# Tuning a nanobody against a PqqD family protein

Our target was a PqqD family protein from Streptomyces.

Here is its sequence: MDAGPPLTEKSVVRRSTDIRVRKFRGSLLVARADSTLELDEVAEFVFKRLDGATTVRQIGELLSTEYDVSADEATADSVELLSELLACGMVTVAV

And the starting nanobody, numbered sequentially along the chain: QVQLVESGGGSVQAGGSLRLSCAASGQTDSLRTLGWFRQAPGKEREGVAALLSNGRIRYYADSVKGRFTVSLDNAKNTVYLQMNSLKPEDTALYYCAAADGPASSLSDPDGYFYWGQGTQVTVSA

Predicted complex (target, then binder):
């Protein structure tokens, strides 16, 4: 099985088409098949900006305008976060 | 090398609460996933809860959702499992586990490389 290439700041990420999304006790729940994940506020911010056109770098830049964090740090954090969601099948790399 | 040490297990009556702790030490900066598993006598080890991305992403098994909360204290490299509304079915040996890369299945023990020795939780009717 091929996990695909690692995400980078130049990647464009999209939400998987077979997920369900709802709010629960202030957390965003993202469910696919038999897995449900709870996303905190920062993860939710990133997840909601996965539109198939915005790069991970651009998401990091948006994070840096909302939070007291550098764009470089926010971008690296977004790559790590999205890599976890990719491994769980909650997101895909857009073509 | 990573070492995981669980604590906080014990005996409690149904409806009670316990908080488990898992202290991680060693080369912990490469850890990506921290999780809790449990194994009851005669059953397979099953995933209970997990944390990814410094706690930004949390996983819970359906059987514990709403009753258990997993959390991380980065300053202490310690993962907690708060267990509320405990049931006799929660009786098991509870293990802390960790992986140094993204996990494709958070509930699959084969995806975790570091394991604690376990702490017993016993819930009486």
């Amino acid at each position: 099985m091929d996990a695909g290439p690692p995400l980078t700041e130049k990647s464009v990420v999209r939400r998987s088409t077979d997920i369900r999304v709802r709010k629960f006790r202030g957390s965003l729940l993202v469910a696919r098949a038999d897995s449900t994940l709870e996303l905190d506020e920062v993860a939710e911010f990133v997840f909601k900006r996965l539109d198939g056109a915005t790069t991970v770098r651009q998401i990091g830049e948006l994070l840096s305008t909302e939070y007291d964090v550098s764009a470089d740090e926010a971008t690296a954090d977004s790559v790590e976060l999205l890599s976890e969601l990719l491994a769980c099948g909650m997101v895909t790399v857009a073509v | 090398q990573v070492q995981l040490v669980e604590s906080g297990g014990g005996s409690v009556q149904a409806g009670g609460s316990l908080r488990l702790s898992c202290a991680a030490s060693g080369q912990t900066d490469s850890l990506r996933t921290l999780g809790w598993f449990r194994q009851a006598p005669g059953k397979e080890r099953e995933g209970v809860a997990a944390l990814l991305s410094n706690g930004r992403i949390r996983y819970y098994a359906d059987s514990v959702k709403g009753r258990f909360t997993v959390s991380l204290d980065n300053a202490k490299n310690t993962v907690y499992l708060q267990m509320n509304s405990l049931k006799p079915e929660d009786t098991a040996l509870y293990y802390c586990a960790a992986a140094d890369g993204p996990a494709s299945s958070l509930s699959d023990p084969d995806g975790y490389f570091y394991w604690g020795q376990g702490t017993q939780v016993t819930v009486s009717a």

All the structures and binding effects come from computer predictions, so experiments might tell a different story.

## Trial 1: Tyr59

We began by changing the binder's tyrosine 59 to serine, in CDR2, and the result was predicted to bind worse. Tyrosine had rested against target Leu37, whereas serine only grazed Leu37 and Thr36. Binder Lys65 picked up a contact with target Thr36, but that apparently could not replace the ring.

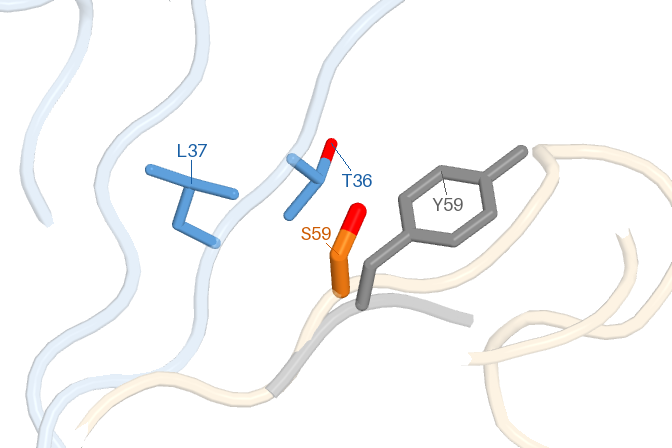
Tyrosine 59 to serine, with the old side chain gray, the new one orange, and target Thr36 and Leu37 blue. Each close-up shows one of several predicted models, with close polar atoms joined by dashes; the text goes by what most predictions agree on, which may be fewer bonds.

## Trial 2: Ile57

Back on the starting design, isoleucine 57 to valine gave a nanobody predicted to bind far worse. This CDR2 isoleucine had nestled among target Leu37, Leu81 and Leu85. With valine, just one carbon smaller, no reliable binding arrangement emerged, suggesting that this hydrophobic patch needed the extra reach.

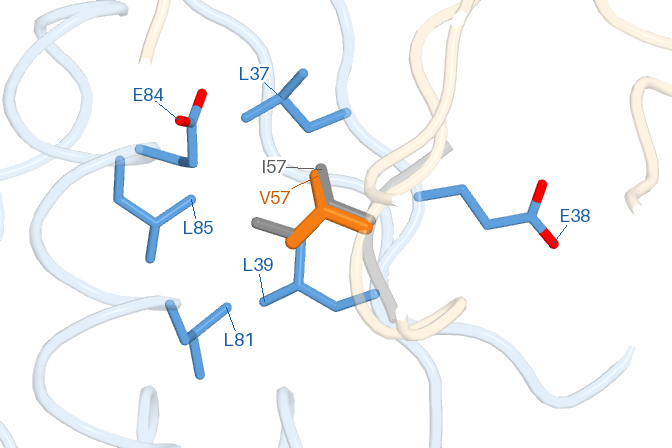
Isoleucine 57 to valine, near target Leu37, Leu81 and Leu85.

## Trial 3: Asn54 and Ser105

Next came asparagine 54 to arginine in CDR2 and serine 105 to aspartate in CDR3. The pair was predicted to bind better, and both entered the working design. Arg54 formed a salt bridge with target Glu80, where asparagine had lacked a stable partner, while position 105 made no lasting contact either way. The bridge is a tempting explanation, but neither mutation was tested alone.

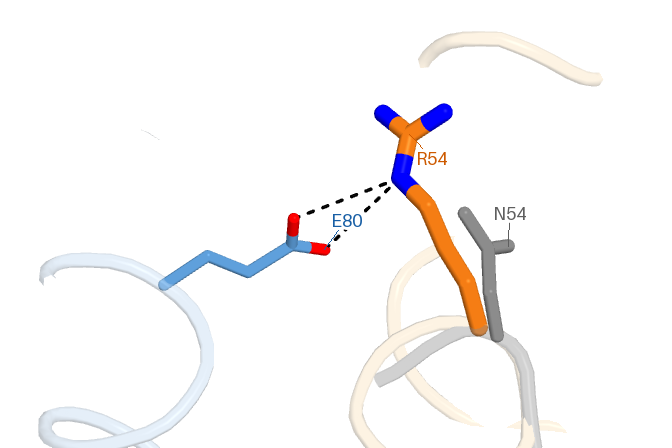
Asparagine 54 to arginine, beside target Glu80.

## Trial 4: Arg32

Changing arginine 32 to tyrosine, in CDR1, left predicted binding about the same, so arginine stayed. Tyrosine gave up a salt bridge to target Glu80, but hydrogen-bonded to that residue's backbone and lay against both Glu80 and Glu84. It looked like an even trade.

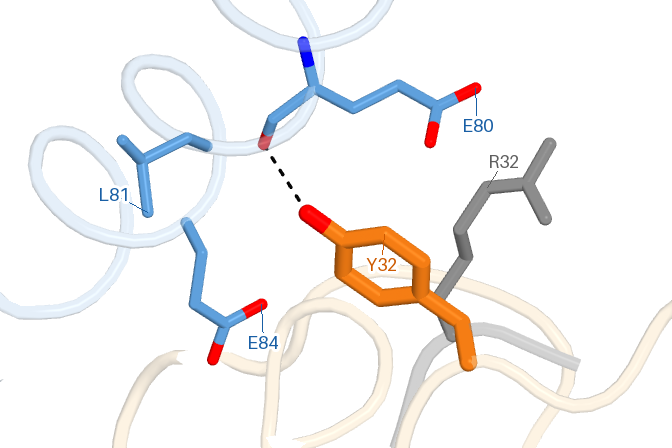
Arginine 32 to tyrosine, with target Glu80, Leu81 and Glu84.

## Trial 5: Arg56 and Ser104

With arginine 56 to leucine in CDR2 and serine 104 to threonine in CDR3, the nanobody was predicted to bind worse. Leucine preserved the backbone hydrogen bond to target Asp40 and the contacts with Asp40 and Val42. Threonine brushed target Cys88 as well as Ala87. Losing a positive charge near an acidic surface may have hurt, though the contacts did not settle the cause.

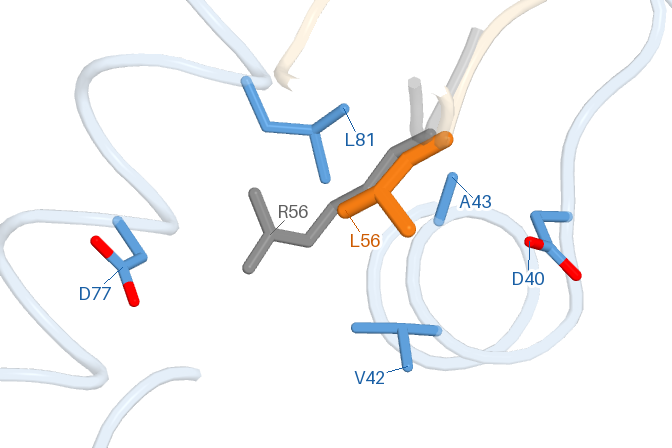
Arginine 56 to leucine, near target Asp40, Val42 and Asp77.

## Trial 6: Arg32 and Ser104

Arginine 32 to aspartate, combined with serine 104 to valine, was also predicted to bind worse. In place of the salt bridge to target Glu80, a negative charge now sat close to Glu80 and Glu84. Repulsion was a plausible cause, although the valine, skimming target Ala87 and Cys88, may have contributed.

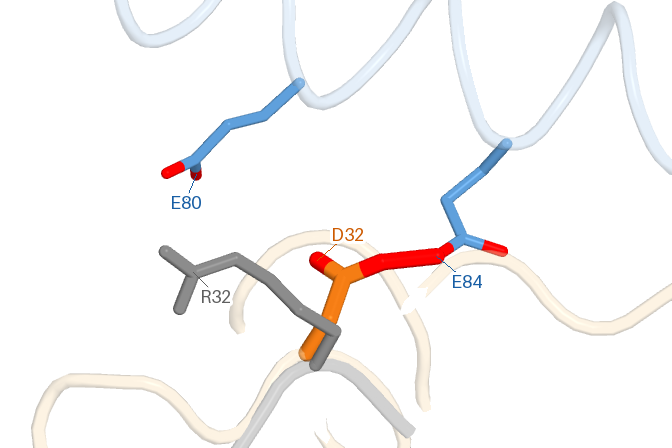
Arginine 32 to aspartate, beside target Glu80 and Glu84.

## Trial 7: Ala103

Then we took alanine 103 to leucine, in CDR3. This version was predicted to bind better and became the working design. Like alanine, leucine made only glancing contact with target Glu84, Ala87 and Cys88. Elsewhere, binder Arg56 gained a contact with target Leu81, so the benefit may have been indirect.

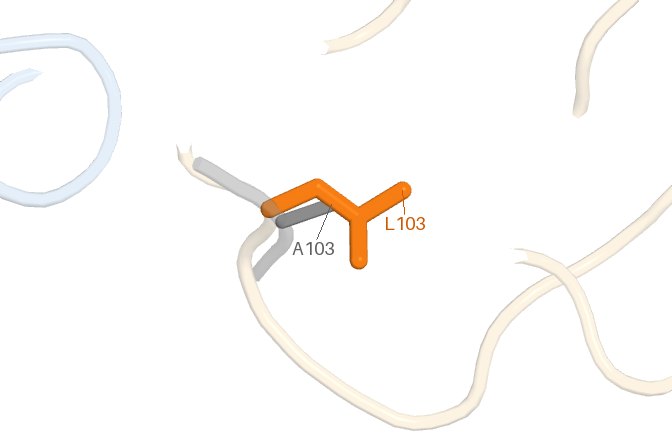
Alanine 103 to leucine, with no target residue near enough to draw.

## Trial 8: Leu34

Leucine 34 to methionine, in CDR1, made essentially no difference to predicted binding and was dropped. Neither side chain engaged the target consistently.

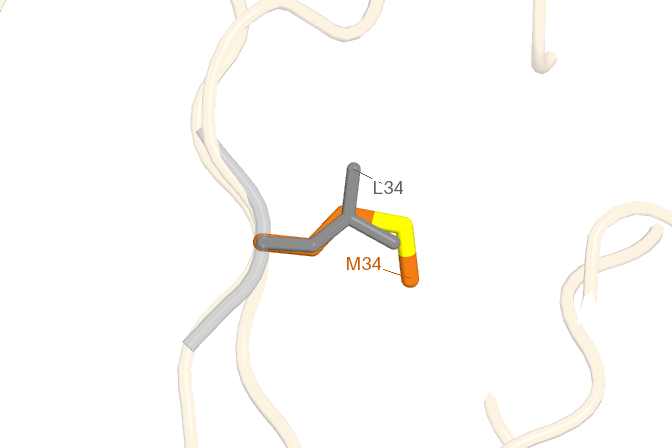
Leucine 34 to methionine, with no target residue in drawing range.

## Trial 9: Gly101

When we changed glycine 101 to arginine, in CDR3, the nanobody was predicted to bind better, and the mutation joined the working design. Neither residue held a stable contact with the target, so the contacts offered no explanation. Longer-range attraction to the acidic surface, or a less flexible loop, might have helped.

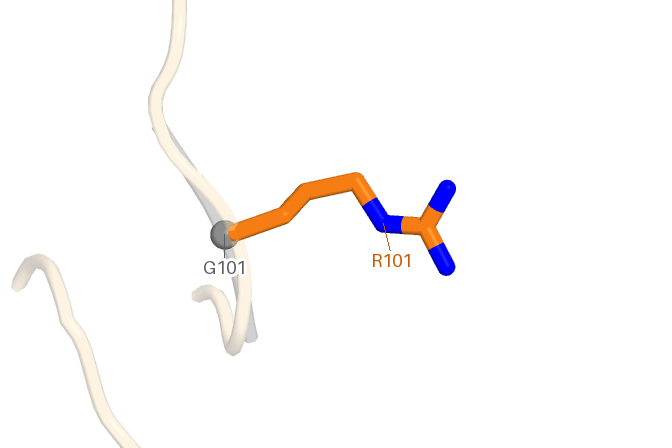
Glycine 101 to arginine, with no target residue close enough to show.

## Trial 10: Arg32

Predicted binding held about level after we changed arginine 32 to lysine, and we kept arginine. By now, binder Arg32 only grazed target Glu80 and Glu84. Lysine did likewise and carried the same charge, so there was probably little to gain or lose, although binder Ile57 added a contact with target Leu39.

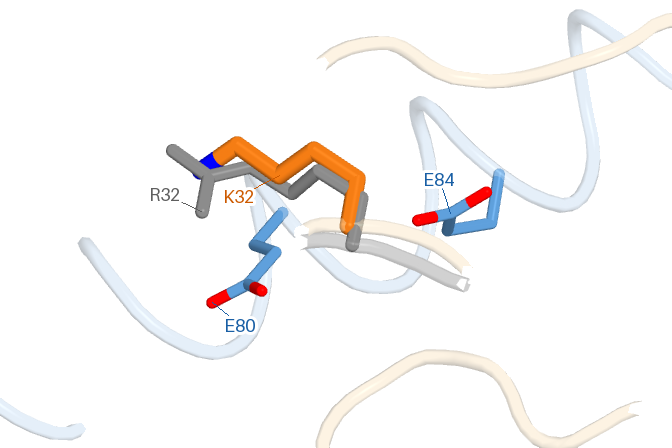
Arginine 32 to lysine, with target Glu80 and Glu84.

## Trial 11: Pro102

Proline 102 to phenylalanine, in CDR3, was predicted to bind about as well as the working design and was not retained. Both residues lay against target Ser83 and Glu84, so the larger ring found no additional partner.

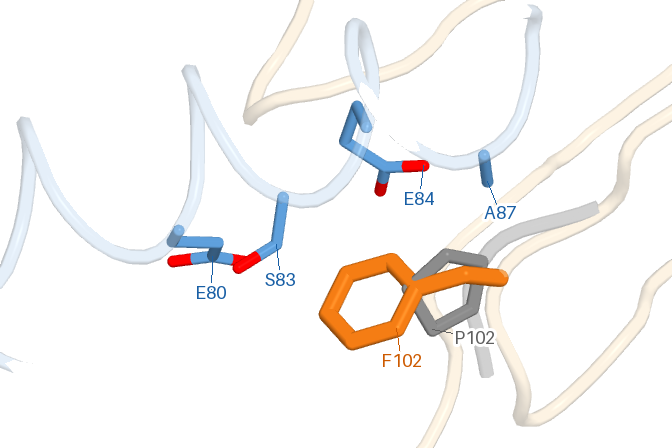
Proline 102 to phenylalanine, near target Ser83 and Glu84.

## Trial 12: Ser104

Two positions along, serine 104 to phenylalanine produced a design predicted to bind far worse. Serine had lightly touched target Met1, Ala87 and Cys88, while the ring pressed against Glu84, Ala87 and Cys88. Binder Ser53 and Ile57 also gained contacts, but Leu106 lost target Cys88 and Arg56 lost target Leu81. The added bulk seemed to shift the binder into a poorer fit.

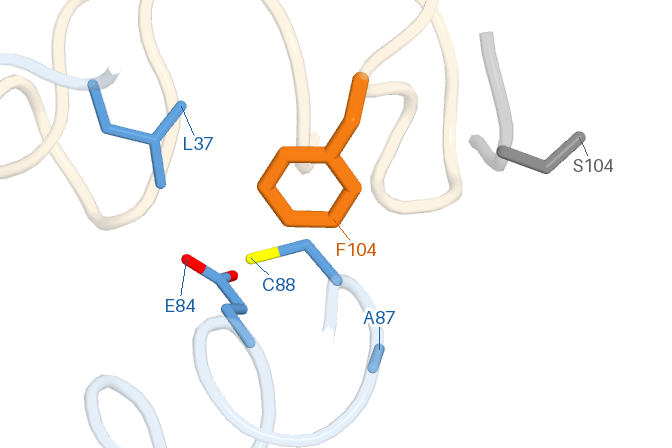
Serine 104 to phenylalanine near target Glu84, Ala87 and Cys88, with the old binder overlaid on the new pose.

## Trial 13: Gly55

In CDR2, glycine 55 to histidine was predicted to bind worse. Either residue scarcely reached target Asp40. Binder Arg56 even gained a salt bridge to that aspartate, and Ile57 met target Leu81, so the contacts did not account for the decline. Perhaps the loop relied on backbone angles that glycine adopts most easily.

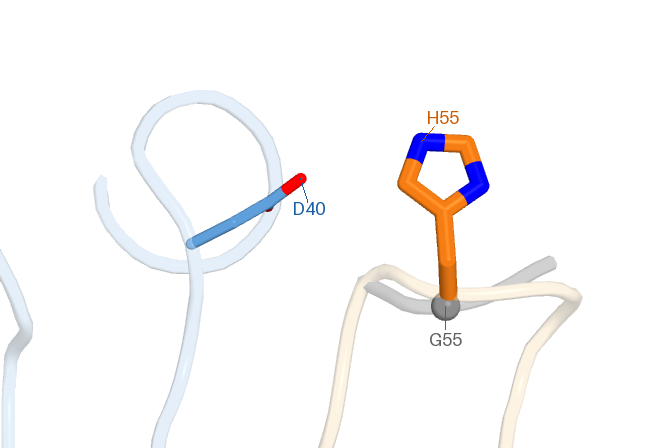
Glycine 55 to histidine, beside target Asp40.

## Trial 14: Leu52 and Arg58

Two CDR2 mutations followed, leucine 52 to histidine and arginine 58 to lysine, and together they were predicted to bind far worse. Histidine stayed against target Glu84 and added a hydrogen bond. Lysine kept the backbone hydrogen bond to target Glu38 but lost the salt bridge, a reminder that equal charge does not guarantee equal reach. Binder Arg56 and Ile57 also shifted contacts, and we could not separate the two mutations' effects.

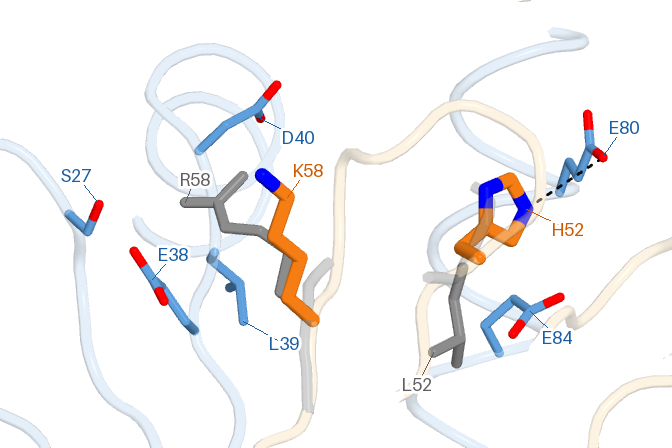
Leucine 52 to histidine and arginine 58 to lysine, with target Ser27, Glu38 and Glu84.

## Trial 15: Ser53 and Pro102

A design carrying serine 53 to arginine and proline 102 to histidine was predicted to bind far worse. The CDR2 serine had sat against target Leu81, and the proline against Ser83 and Glu84; now the binder could not be placed with confidence. Since position 102 had tolerated phenylalanine, crowding by Arg53 seemed the likelier cause, though histidine could not be cleared.

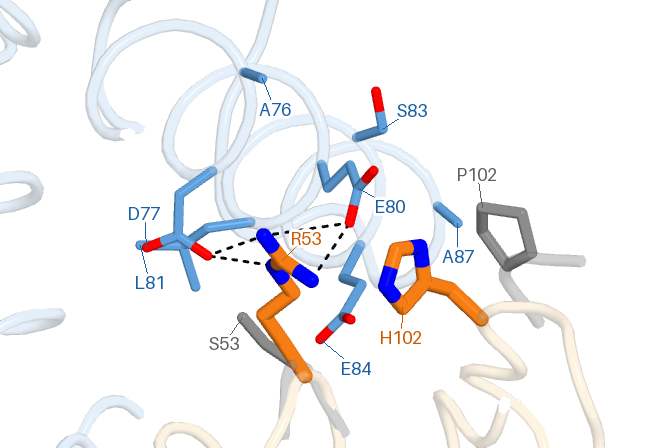
Serine 53 to arginine and proline 102 to histidine, near target Leu81, Ser83 and Glu84.

## Trial 16: Ile57 and Ser104

We then paired isoleucine 57 to phenylalanine with serine 104 to threonine, and again the nanobody was predicted to bind far worse. Beyond target Leu37 and Leu85, the ring reached Leu39, Ala43, Leu81 and Glu84, while threonine settled against Cys88. Meanwhile, binder Arg56 and Leu106 lost target Leu81 and Cys88, respectively. Either larger side chain may have displaced a useful neighbor.

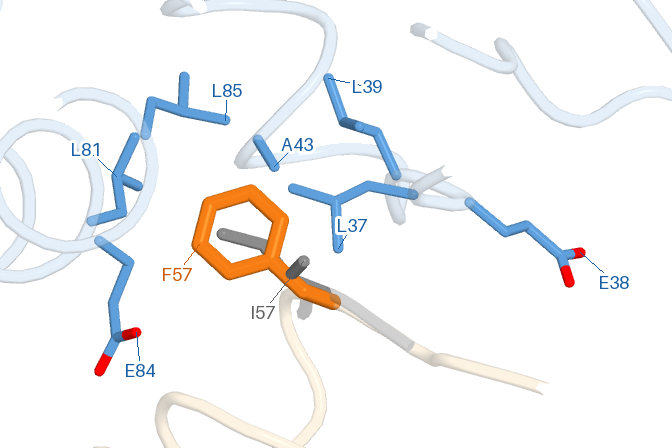
Isoleucine 57 to phenylalanine, among target Leu37, Leu39, Leu81 and Leu85.

## Trial 17: Leu103

Taking leucine 103 to tryptophan left the design predicted to bind far worse. Tryptophan still skimmed target Ala87 and Cys88, but no longer Glu84. Binder Ile57 gained target Leu81, while Arg56 lost the Leu81 contact that had arrived with Leu103. That hinted again at an indirect effect of this position.

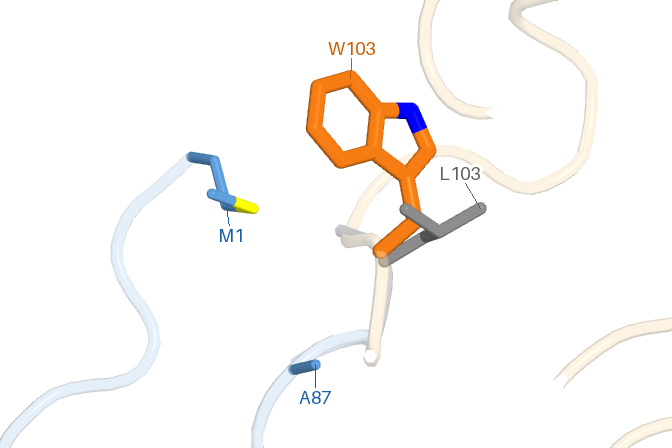
Leucine 103 to tryptophan, with target Met1 and Ala87.

## Trial 18: Ser104

Serine 104 to methionine was likewise predicted to bind far worse. Methionine leaned on target Ala87 and Cys88, which serine had only brushed. Binder Ser53 gained a hydrogen bond to target Glu84, and Arg54 gained salt bridges to target Asp77 and Glu80. Yet, as with phenylalanine here, binder Leu106 and Arg56 came away from target Cys88 and Leu81, suggesting that even a flexible large side chain disturbed the fit.

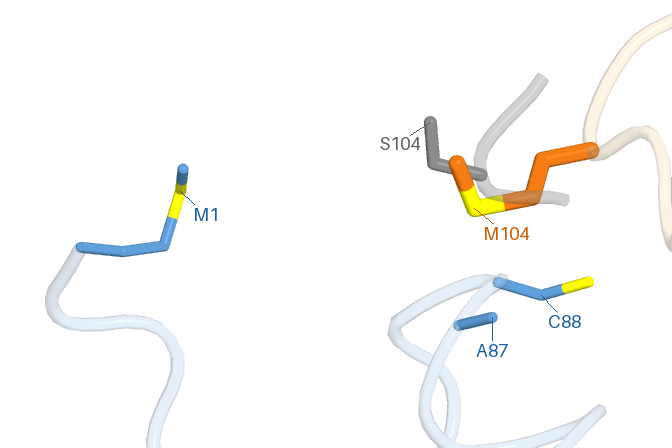
Serine 104 to methionine, near target Met1, Ala87 and Cys88.

## What the predictions favored

The best design was the one reached in trial 9, and it was predicted to bind far better than the start. It carried asparagine 54 to arginine, glycine 101 to arginine, alanine 103 to leucine and serine 105 to aspartate.

Here is its sequence: QVQLVESGGGSVQAGGSLRLSCAASGQTDSLRTLGWFRQAPGKEREGVAALLSRGRIRYYADSVKGRFTVSLDNAKNTVYLQMNSLKPEDTALYYCAAADRPLSDLSDPDGYFYWGQGTQVTVSA

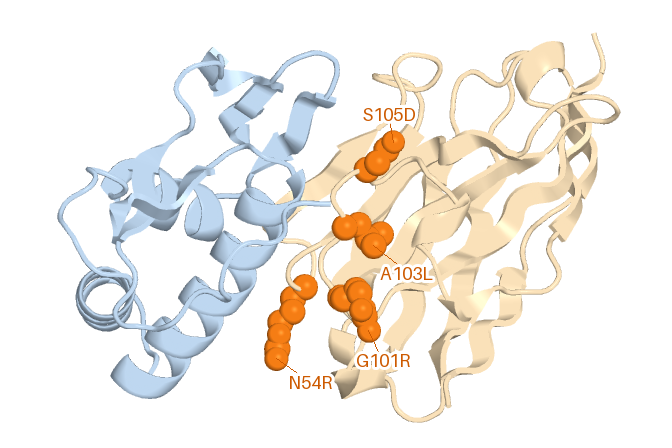
The final complex, with the target pale blue, the binder pale orange and the mutated side chains as orange spheres.

So what did this target want? In the confidently modelled final interface, CDR2 did most of the work. Binder Arg56 and Arg58 made backbone hydrogen bonds to target Asp40 and Glu38, and salt bridges to Asp77 and Glu38, respectively. Binder Ile57 covered target Leu37 and Leu85, with Tyr59 also on Leu37 and framework Tyr60 on Glu38. Along the target's helix, binder Leu52, Ser53, Pro102 and Leu106 met the surface running from Leu81 to Cys88.

The predictions favored preserving that core, especially isoleucine at binder position 57 and the aromatic ring at 59, along with glycine at 55 and a small serine at 104. Around it, they favored leucine at 103 and designs with added arginines, although none of the retained mutations was among the final interface's main contacts. Positions 32 and 102 allowed some variety. The predictions went against bulky residues at 104, tryptophan at 103 and, less certainly, a negative charge facing target Glu80 and Glu84. Above all, they favored keeping the existing fit over adding contacts with larger side chains.